Fitting a helical minibinder to an LHH domain

A protein surface that mixes oily side chains with charged ones poses a double problem. A binder has to shield the oily parts from water, yet every charge it buries needs a partner in return. That was the problem on our target, the LHH domain-containing protein from Gemella bergeri.

The target sequence was: MENINSNKEYEIYKEAGLEEKDVNGKPVLVREIDLDIKDEMGRTNKERMEEGLAPLENGKPIELHHIGQKSDSPLAELSIDEHRSKENDGILHDKTKESEINRNTFNTEKINHWKERIREMEN

The starting binder, a helical design of 65 residues, was: SVEEEIARLRAELRIAERRLRSYRRQLAAEEPGSDEAEILKILIFFTELRIRRIKRKIRRAEARQ

Predicted complex (target, then binder):
């Protein structure tokens, strides 16, 4: 059974506590971010996001995943454990399906996402 | 101030409700079972949760006035 948007994918986002929001003119599923946590260089999550770097949660960067692995679908903000656990990785990343995600475009998209996220939170 | 908080929450609520109506219109135009329809269902689900959360925050803030 092919399932890009299975009940299991819904469950991942639900268990992560995500909520829908508009970021960079696009709908995204976002999480609560602690802006005051510092990295090893003394930068706060606020400062990291202003530079386009992912904020930290439990010392690890929050990752971005396109819902259903579609390049034009909304992003979801997931912890590394939520994104890369063996079970969740298998649900979120159908390895038998052709990927739409361009690596260079996605790297730029991630930078812009974090910059706009912090702009929105500050205004 | 509580009044400022309620005003922000109401503005957020109006935006979320507009977004939900837009998603529902888009879903109605999609072929059932298409990739796009399934993505829209996820977005509708979470937008409905957000709306309920905003409404609870408003009720709690109003109780503090």
């Amino acid at each position: 059974m092919e399932n890009i948007n299975s009940n299991k994918e819904y469950e991942i986002y639900k268990e992560a506590g995500l909520e829908e929001k508009d970021v960079n003119g696009k709908p995204v599923l976002v999480r609560e971010i602690d802006l005051d946590i510092k990295d090893e260089m003394g930068r706060t999550n606020k400062e990291r996001m202003e530079e386009g770097l992912a904020p930290l949660e439990n010392g690890k960067p929050i990752e971005l995943h396109h819902i259903g692995q579609k390049s034009d679908s909304p992003l979801a903000e997931l912890s590394i454990d939520e994104h890369r656990s063996k079970e969740n990785d298998g649900i979120l990343h159908d390895k038998t399906k052709e990927s739409e995600i361009n690596r260079n475009t996605f790297n730029t998209e991630k930078i812009n996402h974090w910059k706009e996220r912090i702009r929105e939170m500050e205004n | 101030s509580v009044e400022e908080e309620i005003a922000r929450l109401r503005a957020e609520l109006r935006i979320a409700e507009r977004r939900l109506r837009s998603y529902r219109r888009q879903l109605a135009a999609e072929e059932p079972g298409s990739d796009e329809a399934e993505i829209l269902k996820i977005l509708i689900f979470f937008t409905e949760l957000r709306i309920r959360r905003i409404k609870r925050k408003i009720r709690r803030a109003e109780a503090r006035q």

All the structures and binding changes here were a computational model's predictions, not observations. A script chose the changes, and each round was compared with the running best. At the outset, the model could not place the binder on the target with confidence.

Round one tried E38L in the binder's second helix, where the glutamate had no contacts we could assign. The change was predicted to leave binding about as it was. The placement stayed uncertain, so trading a charge for an oily group taught us little, and the starting design stayed.

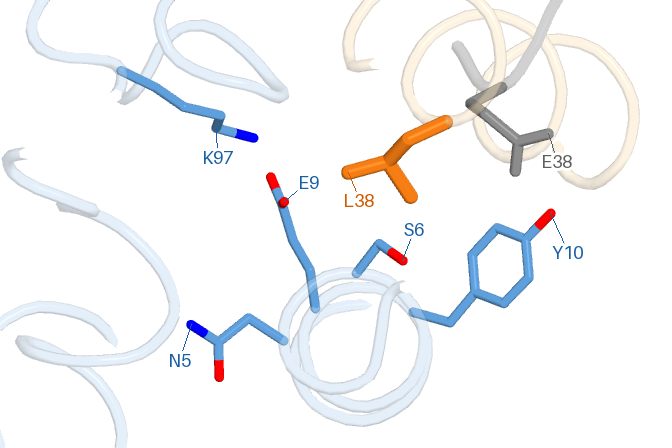
E38L near target S6, E9 and Y10, with the old side chain gray, the new one orange and target residues blue, as in all the close-ups. Each close-up shows one of several predicted models, with close polar atoms joined by dashes; some don't hold up in repeat predictions, and the text doesn't count them.

Round two tried I39T next door, again at a residue with no known partners. The prediction flagged it as probably looser than the running best. Threonine is smaller and more polar than isoleucine, but without a dependable structure we could not say what had been lost.

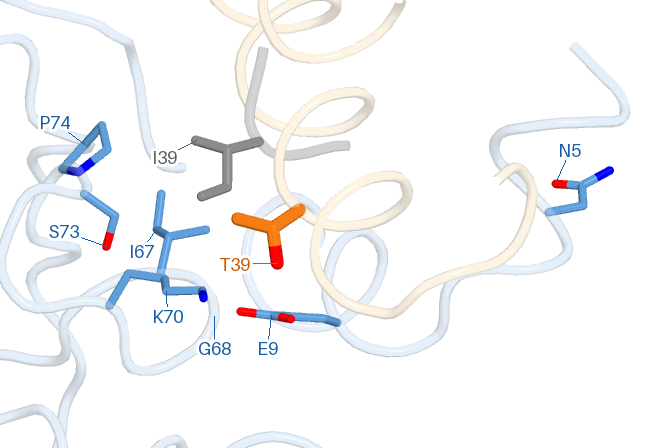
I39T, with target I67, K70, S73 and P74.

Round three combined L43Y/F46Y, at two more second-helix residues whose contacts were unknown. The prediction classed the pair as affinity-reducing. Each change brought a hydroxyl to an oily position, which can be costly if buried, but the complex remained too uncertain to blame either.

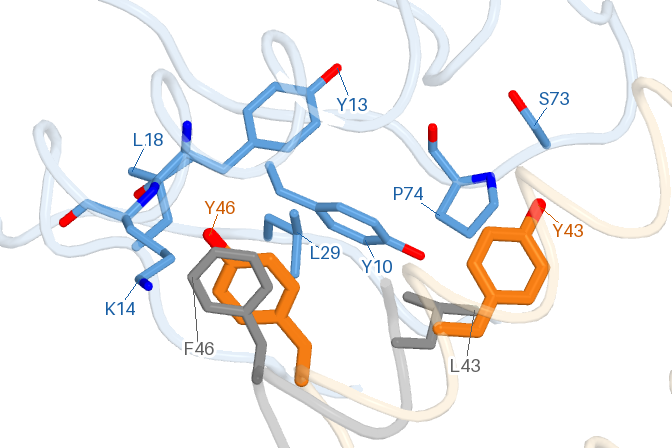
L43Y/F46Y, with target Y13, K14, L29 and P74.

Round four moved to the first helix with E4A/I15R, where neither old residue had an assignable contact. Upon these changes, the complex was predicted to form more readily, and the pair was carried forward in a new running best. The binder now had a defined position, yet neither A4 nor R15 touched the target consistently, so contacts did not explain the gain. Perhaps the added positive charge suited an acidic target, or the helix itself benefited.

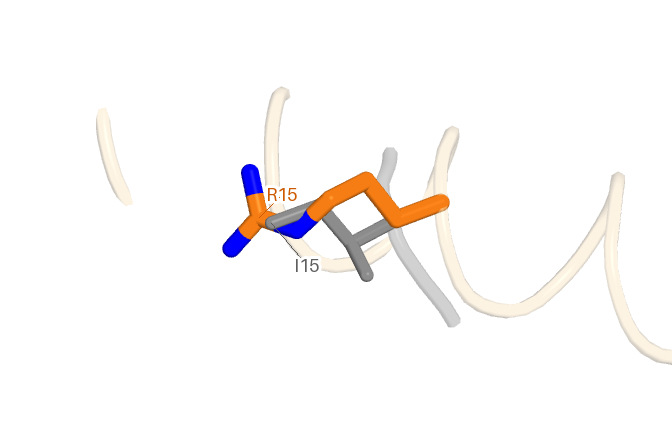
E4A/I15R, shown at position 15, with no target residue close enough to draw.

Round five returned to I39T on this new background, where the binder's I39 rested against target I67, K70 and S73. With threonine introduced, the predicted affinity fell. The model also lost its confidence in the placement. Both residues branch at the beta carbon, so the likely trouble was the shorter reach and the hydroxyl facing the target's isoleucine.

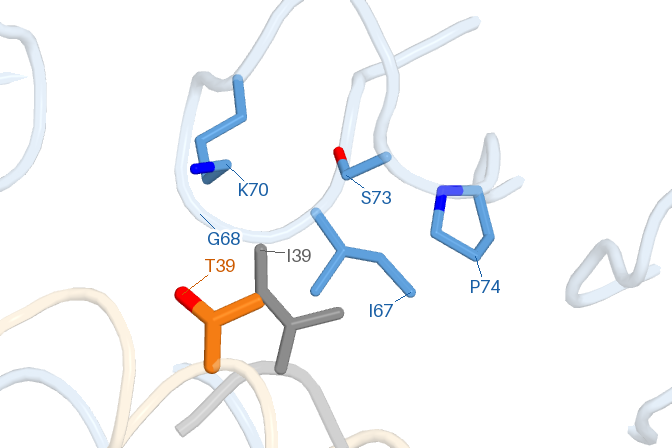
I39T, with target I67, K70 and S73.

Round six tried I39F/F46E. Binder I39 had the neighbors we just saw, while F46 lay among target Y13, K14, L18 and L29. This variant was expected to bind far less strongly, and it could not be placed reliably. A ring at 39 may have been too bulky, and a carboxylate at 46 would have faced largely oily surroundings, but we could not divide the cost between them.

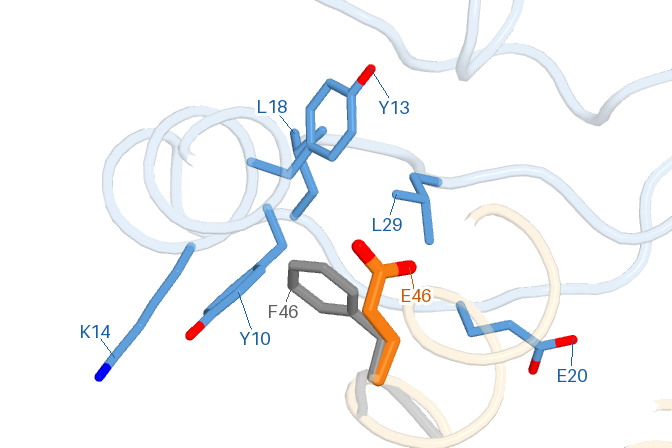
F46E, with the variant laid onto the earlier pose beside target Y13, K14, L18 and L29.

Round seven paired L43F/F46R, replacing the binder's leucine against target P74 and the same phenylalanine. The pair was predicted to weaken binding. No trustworthy arrangement emerged. Arginine would have brought positive charge near target K14, and the ring at 43 may have crowded the proline; either could have accounted for the loss.

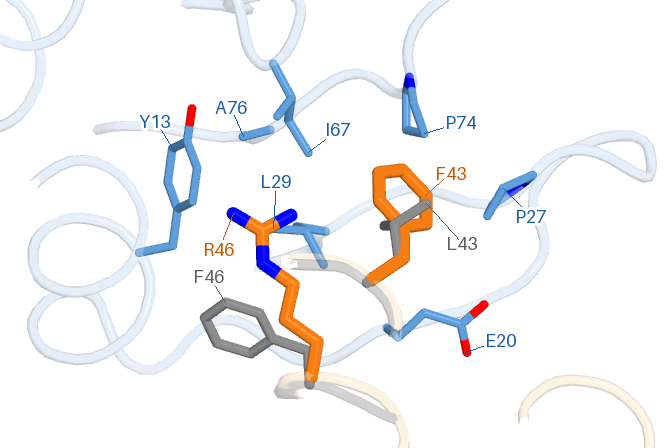
L43F/F46R, laid onto the earlier pose, with target Y13, P27, L29 and P74.

Round eight made F46W alone, at the ring that met target Y13, K14, L18 and L29. The prediction flagged it as probably much looser than the running best. The binder's position again became uncertain. Tryptophan is aromatic too, so I took this to mean that the hollow was particular about size and shape. That also fitted the earlier variants with tyrosine, glutamate or arginine here.

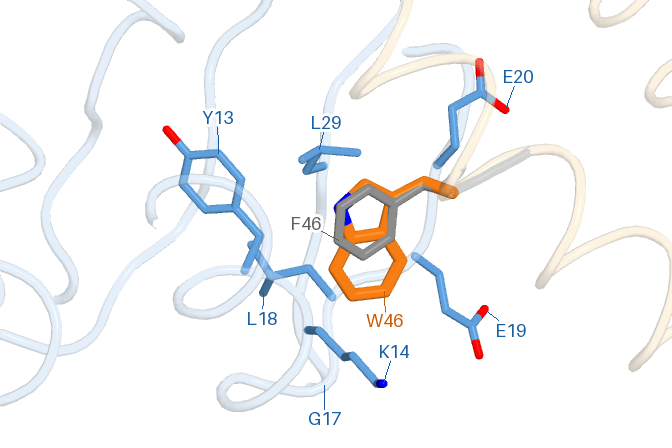
F46W, laid onto the earlier pose, with target Y13, K14, L18 and L29.

Round nine tried R19Y/E38D. The binder's R19, on the first helix, formed salt bridges with target E20 and D22, whereas E38 had no lasting contact. The prediction classed this mutant as affinity-reducing and gave it no settled position. Tyrosine could not replace the arginine's charge against those acids, which made it the likelier cause, though it was never tried alone.

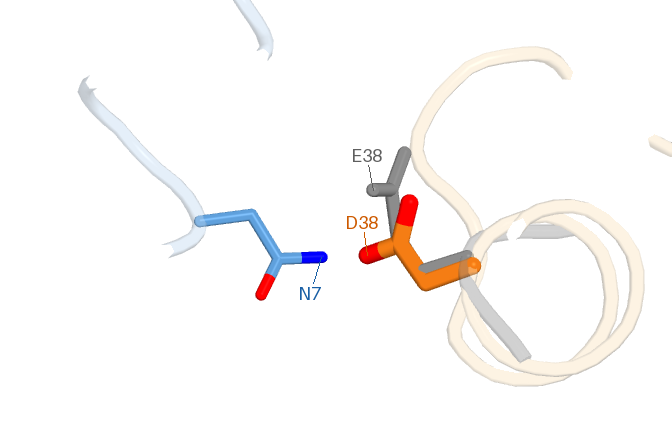
E38D, laid onto the earlier pose, with target N7.

Round ten combined E38D/R50K. Binder E38 still lacked a regular partner, while R50 lay along target E20, pairing with its charge and hydrogen-bonding to its backbone. Upon these changes, the complex was predicted to form far more readily, and both entered the running best.

Binder K50 kept the salt bridge and backbone bond to target E20, and now also leaned on target E19 and paired with it. D38 only grazed target N7. Elsewhere, binder I39 reached target P74 and I42 reached I67, while binder R19 traded its salt bridge with D22 for simple contact. The lysine seemed to suit the adjacent glutamates well, although neither change could claim the gain alone.

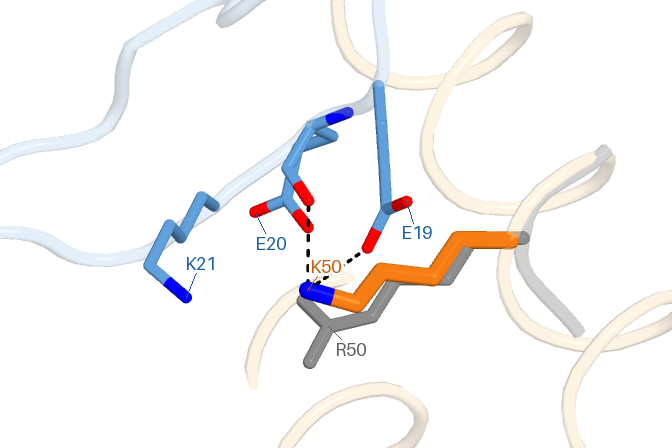
R50K, with target E19, E20 and K21.

Round eleven tried D38N/K50F, altering both the light touch on target N7 and the lysine held by target E19 and E20. With the pair introduced, predicted affinity fell steeply. The complex could no longer be modelled with confidence. A phenyl ring offers neither a charge nor a hydrogen-bond donor, so suspicion fell mainly on position 50.

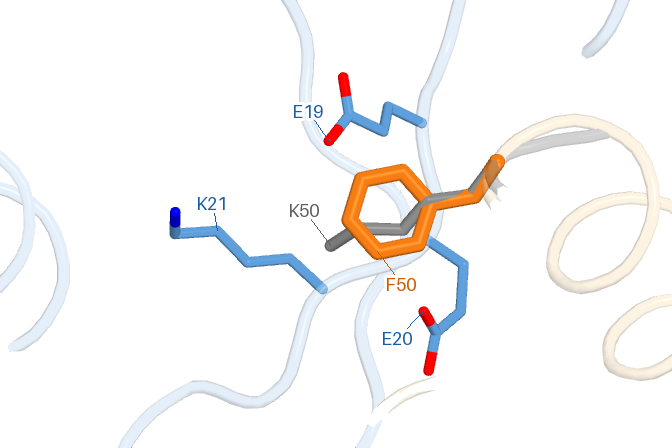
K50F, laid onto the earlier pose, with target E19, E20 and K21.

Round twelve brought K41P/R53K. The binder's K41 just brushed target I4, and its R53 formed a salt bridge with target E19. This variant was computed to bind much less strongly. It sat differently on the target, with neither new residue in sustained contact. Proline cannot donate the backbone hydrogen bond a helix needs and may have distorted the second helix, though the shorter lysine could also have contributed.

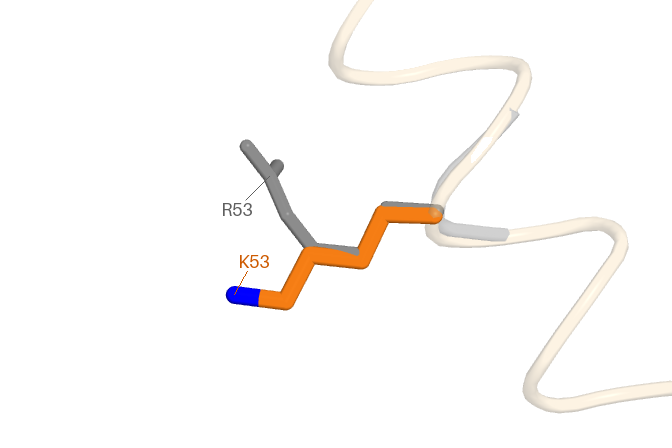
R53K, with the old binder laid onto the new pose and no target residue close enough to draw.

Round thirteen tried I39L/R53Q, changing the binder's isoleucine against target I67 and P74 and the arginine paired with target E19. The combination was predicted to weaken binding greatly, and it left the placement in doubt. Glutamine removed a charge, and leucine moved a branch point, so there were two plausible causes.

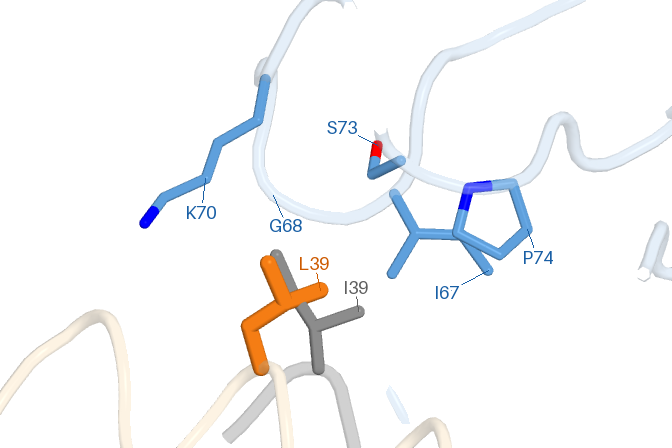
I39L, with target I67, S73 and P74.

Round fourteen combined E36M/K50Y. Binder E36 had a salt bridge to target K70, and K50 engaged target E19 and E20. The prediction flagged the pair as probably far looser than the running best. No reliable structure resulted. Both changes removed ion pairs, and tyrosine's hydroxyl would have been a poor substitute for a positive charge beside two acids.

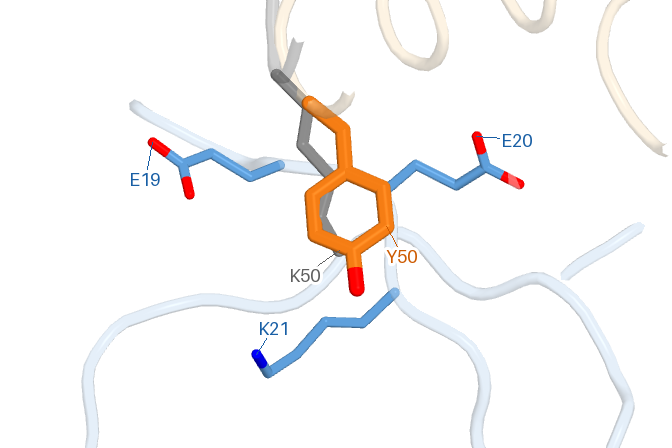
K50Y, with target E19, E20 and K21.

Round fifteen tried E36M/I39L, at the binder's link to target K70 and its contact with target I67 and P74. The prediction classed this mutant as strongly affinity-reducing, again without a clear placement. Leucine at 39 had now appeared in two large losses, but never by itself.

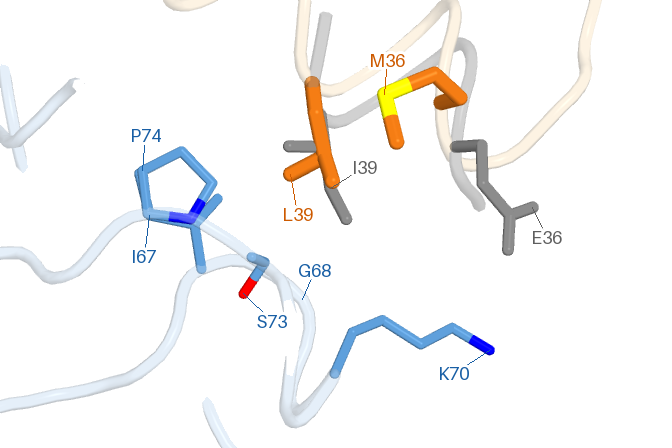
E36M/I39L, with target I67, K70 and P74.

Round sixteen isolated E36M, at the glutamate paired with target K70. Upon this change, the complex was predicted to form about as readily, and the running best stood. Methionine found no regular partner; binder Y23 gained contact with target P27, and binder I42 lost I67. The salt bridge seemed dispensable, perhaps because water competed for it. That pointed to K50Y and I39L as the costly changes in the previous two rounds.

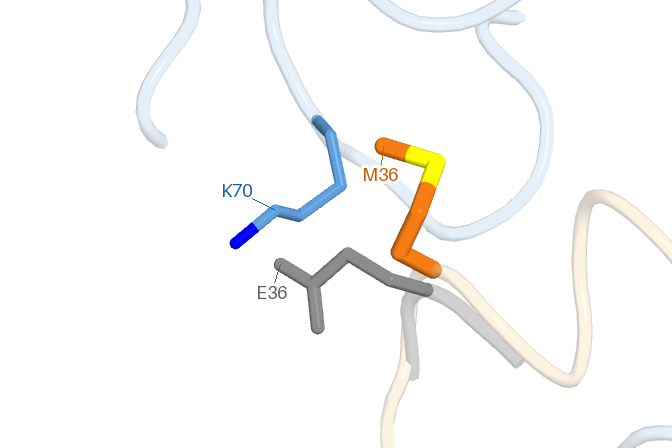
E36M, with target K70.

Round seventeen made K50F alone, replacing the lysine that bridged target E19 and E20 and bonded to the E20 backbone. With phenylalanine introduced, the predicted affinity fell sharply. The model could not settle on a position. This change was therefore enough to explain round eleven, presumably because it left the target's acids and backbone carbonyl without their partner.

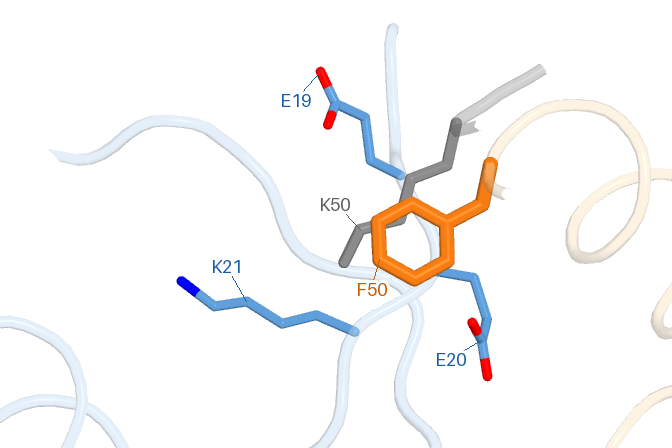
K50F, with target E19, E20 and K21.

Round eighteen tried D38H, where the binder's aspartate only skimmed target N7. This variant was predicted to bind more strongly, and it became the running best. Histidine lay against target S6 and hydrogen-bonded to E9. Binder Y23 gained contact with target E20 and P27, and I42 with Y10, while F46 lost L18. The likely benefit was that a hydrogen-bond donor now faced the target's glutamate, something neither an acid nor leucine could offer. Asparagine might have, but it was tried only alongside K50F.

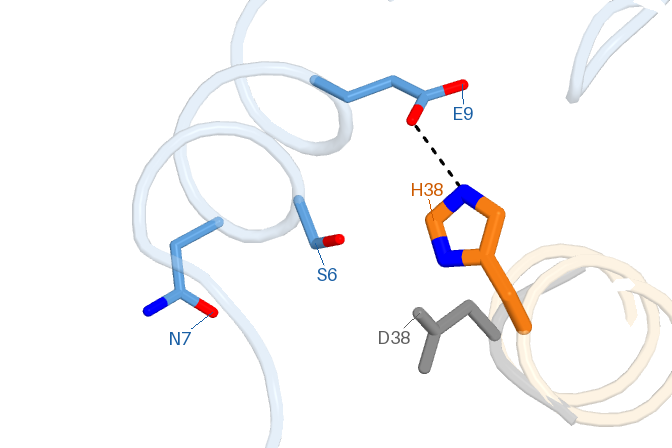
D38H, with target S6, N7 and E9.

Round nineteen tried E12Q/K50F. Binder E12, on the first helix, had no persistent contact, while K50 lay against target E19, paired with its charge and bonded to the E20 backbone. The changes were predicted to weaken binding greatly. The placement became unreliable, as with every aromatic residue at 50, so we learned little about E12Q itself.

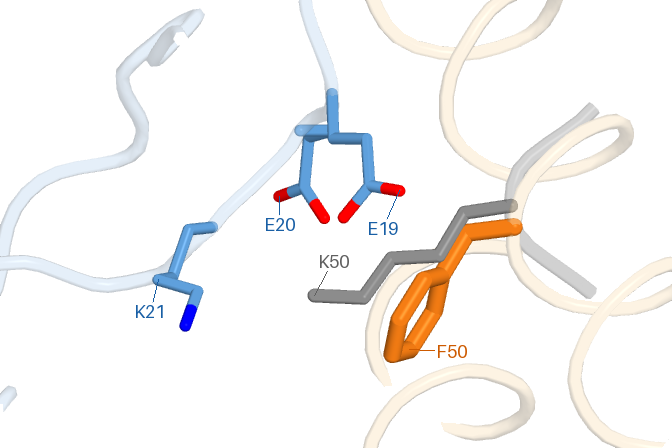
K50F, with target E19, E20 and K21.

The best design overall came from round eighteen and differed from the start by E4A/I15R/E38H/R50K. It was predicted to bind far better than the starting design, with a confidently modelled interface.

Its sequence was: SVEAEIARLRAELRRAERRLRSYRRQLAAEEPGSDEAHILKILIFFTELKIRRIKRKIRRAEARQ

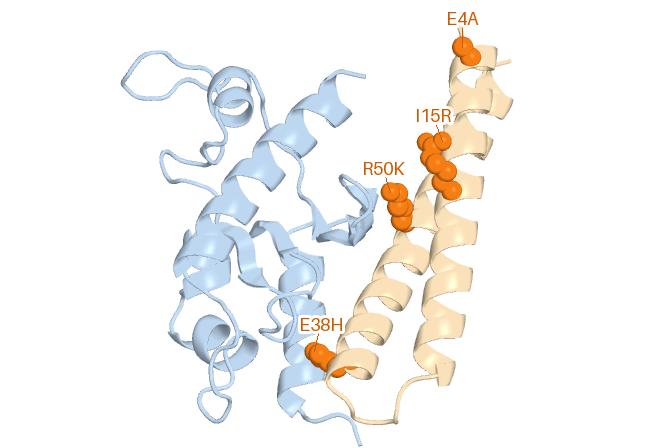
The whole final complex, with the target pale blue, the binder pale orange and the side chains that differ from the start as orange spheres.

So what did this target want? The predictions favored a closely fitted oily stripe along the binder's second helix. Isoleucine at 39 met target I67, S73 and P74, and phenylalanine at 46 met Y13, K14 and L29. Every variant that replaced either one fared worse, even with similar residues such as leucine or tryptophan. Binder I42 and F45, both against target Y10, and L43, against P27 and P74, completed the stripe, though none was tested alone.

Beside it, the predictions favored positive charge facing the target's acidic strand: lysine at 50 for E19 and the E20 backbone, with arginines at 53 for E19 and at 19 for E20, the arginines resting on less direct evidence. Binder Y23 and T47 also met target E20. At the stripe's other end, histidine at 38 suited target S6 and E9, and binder D35 paired with target K97, while the charge at 36 appeared optional. Alanine at 4 and arginine at 15 helped as a pair, without steady contact. The predictions argued against aromatic rings at 50, against reshaping or adding polarity at 39 and 46, and probably against proline within the binding helix.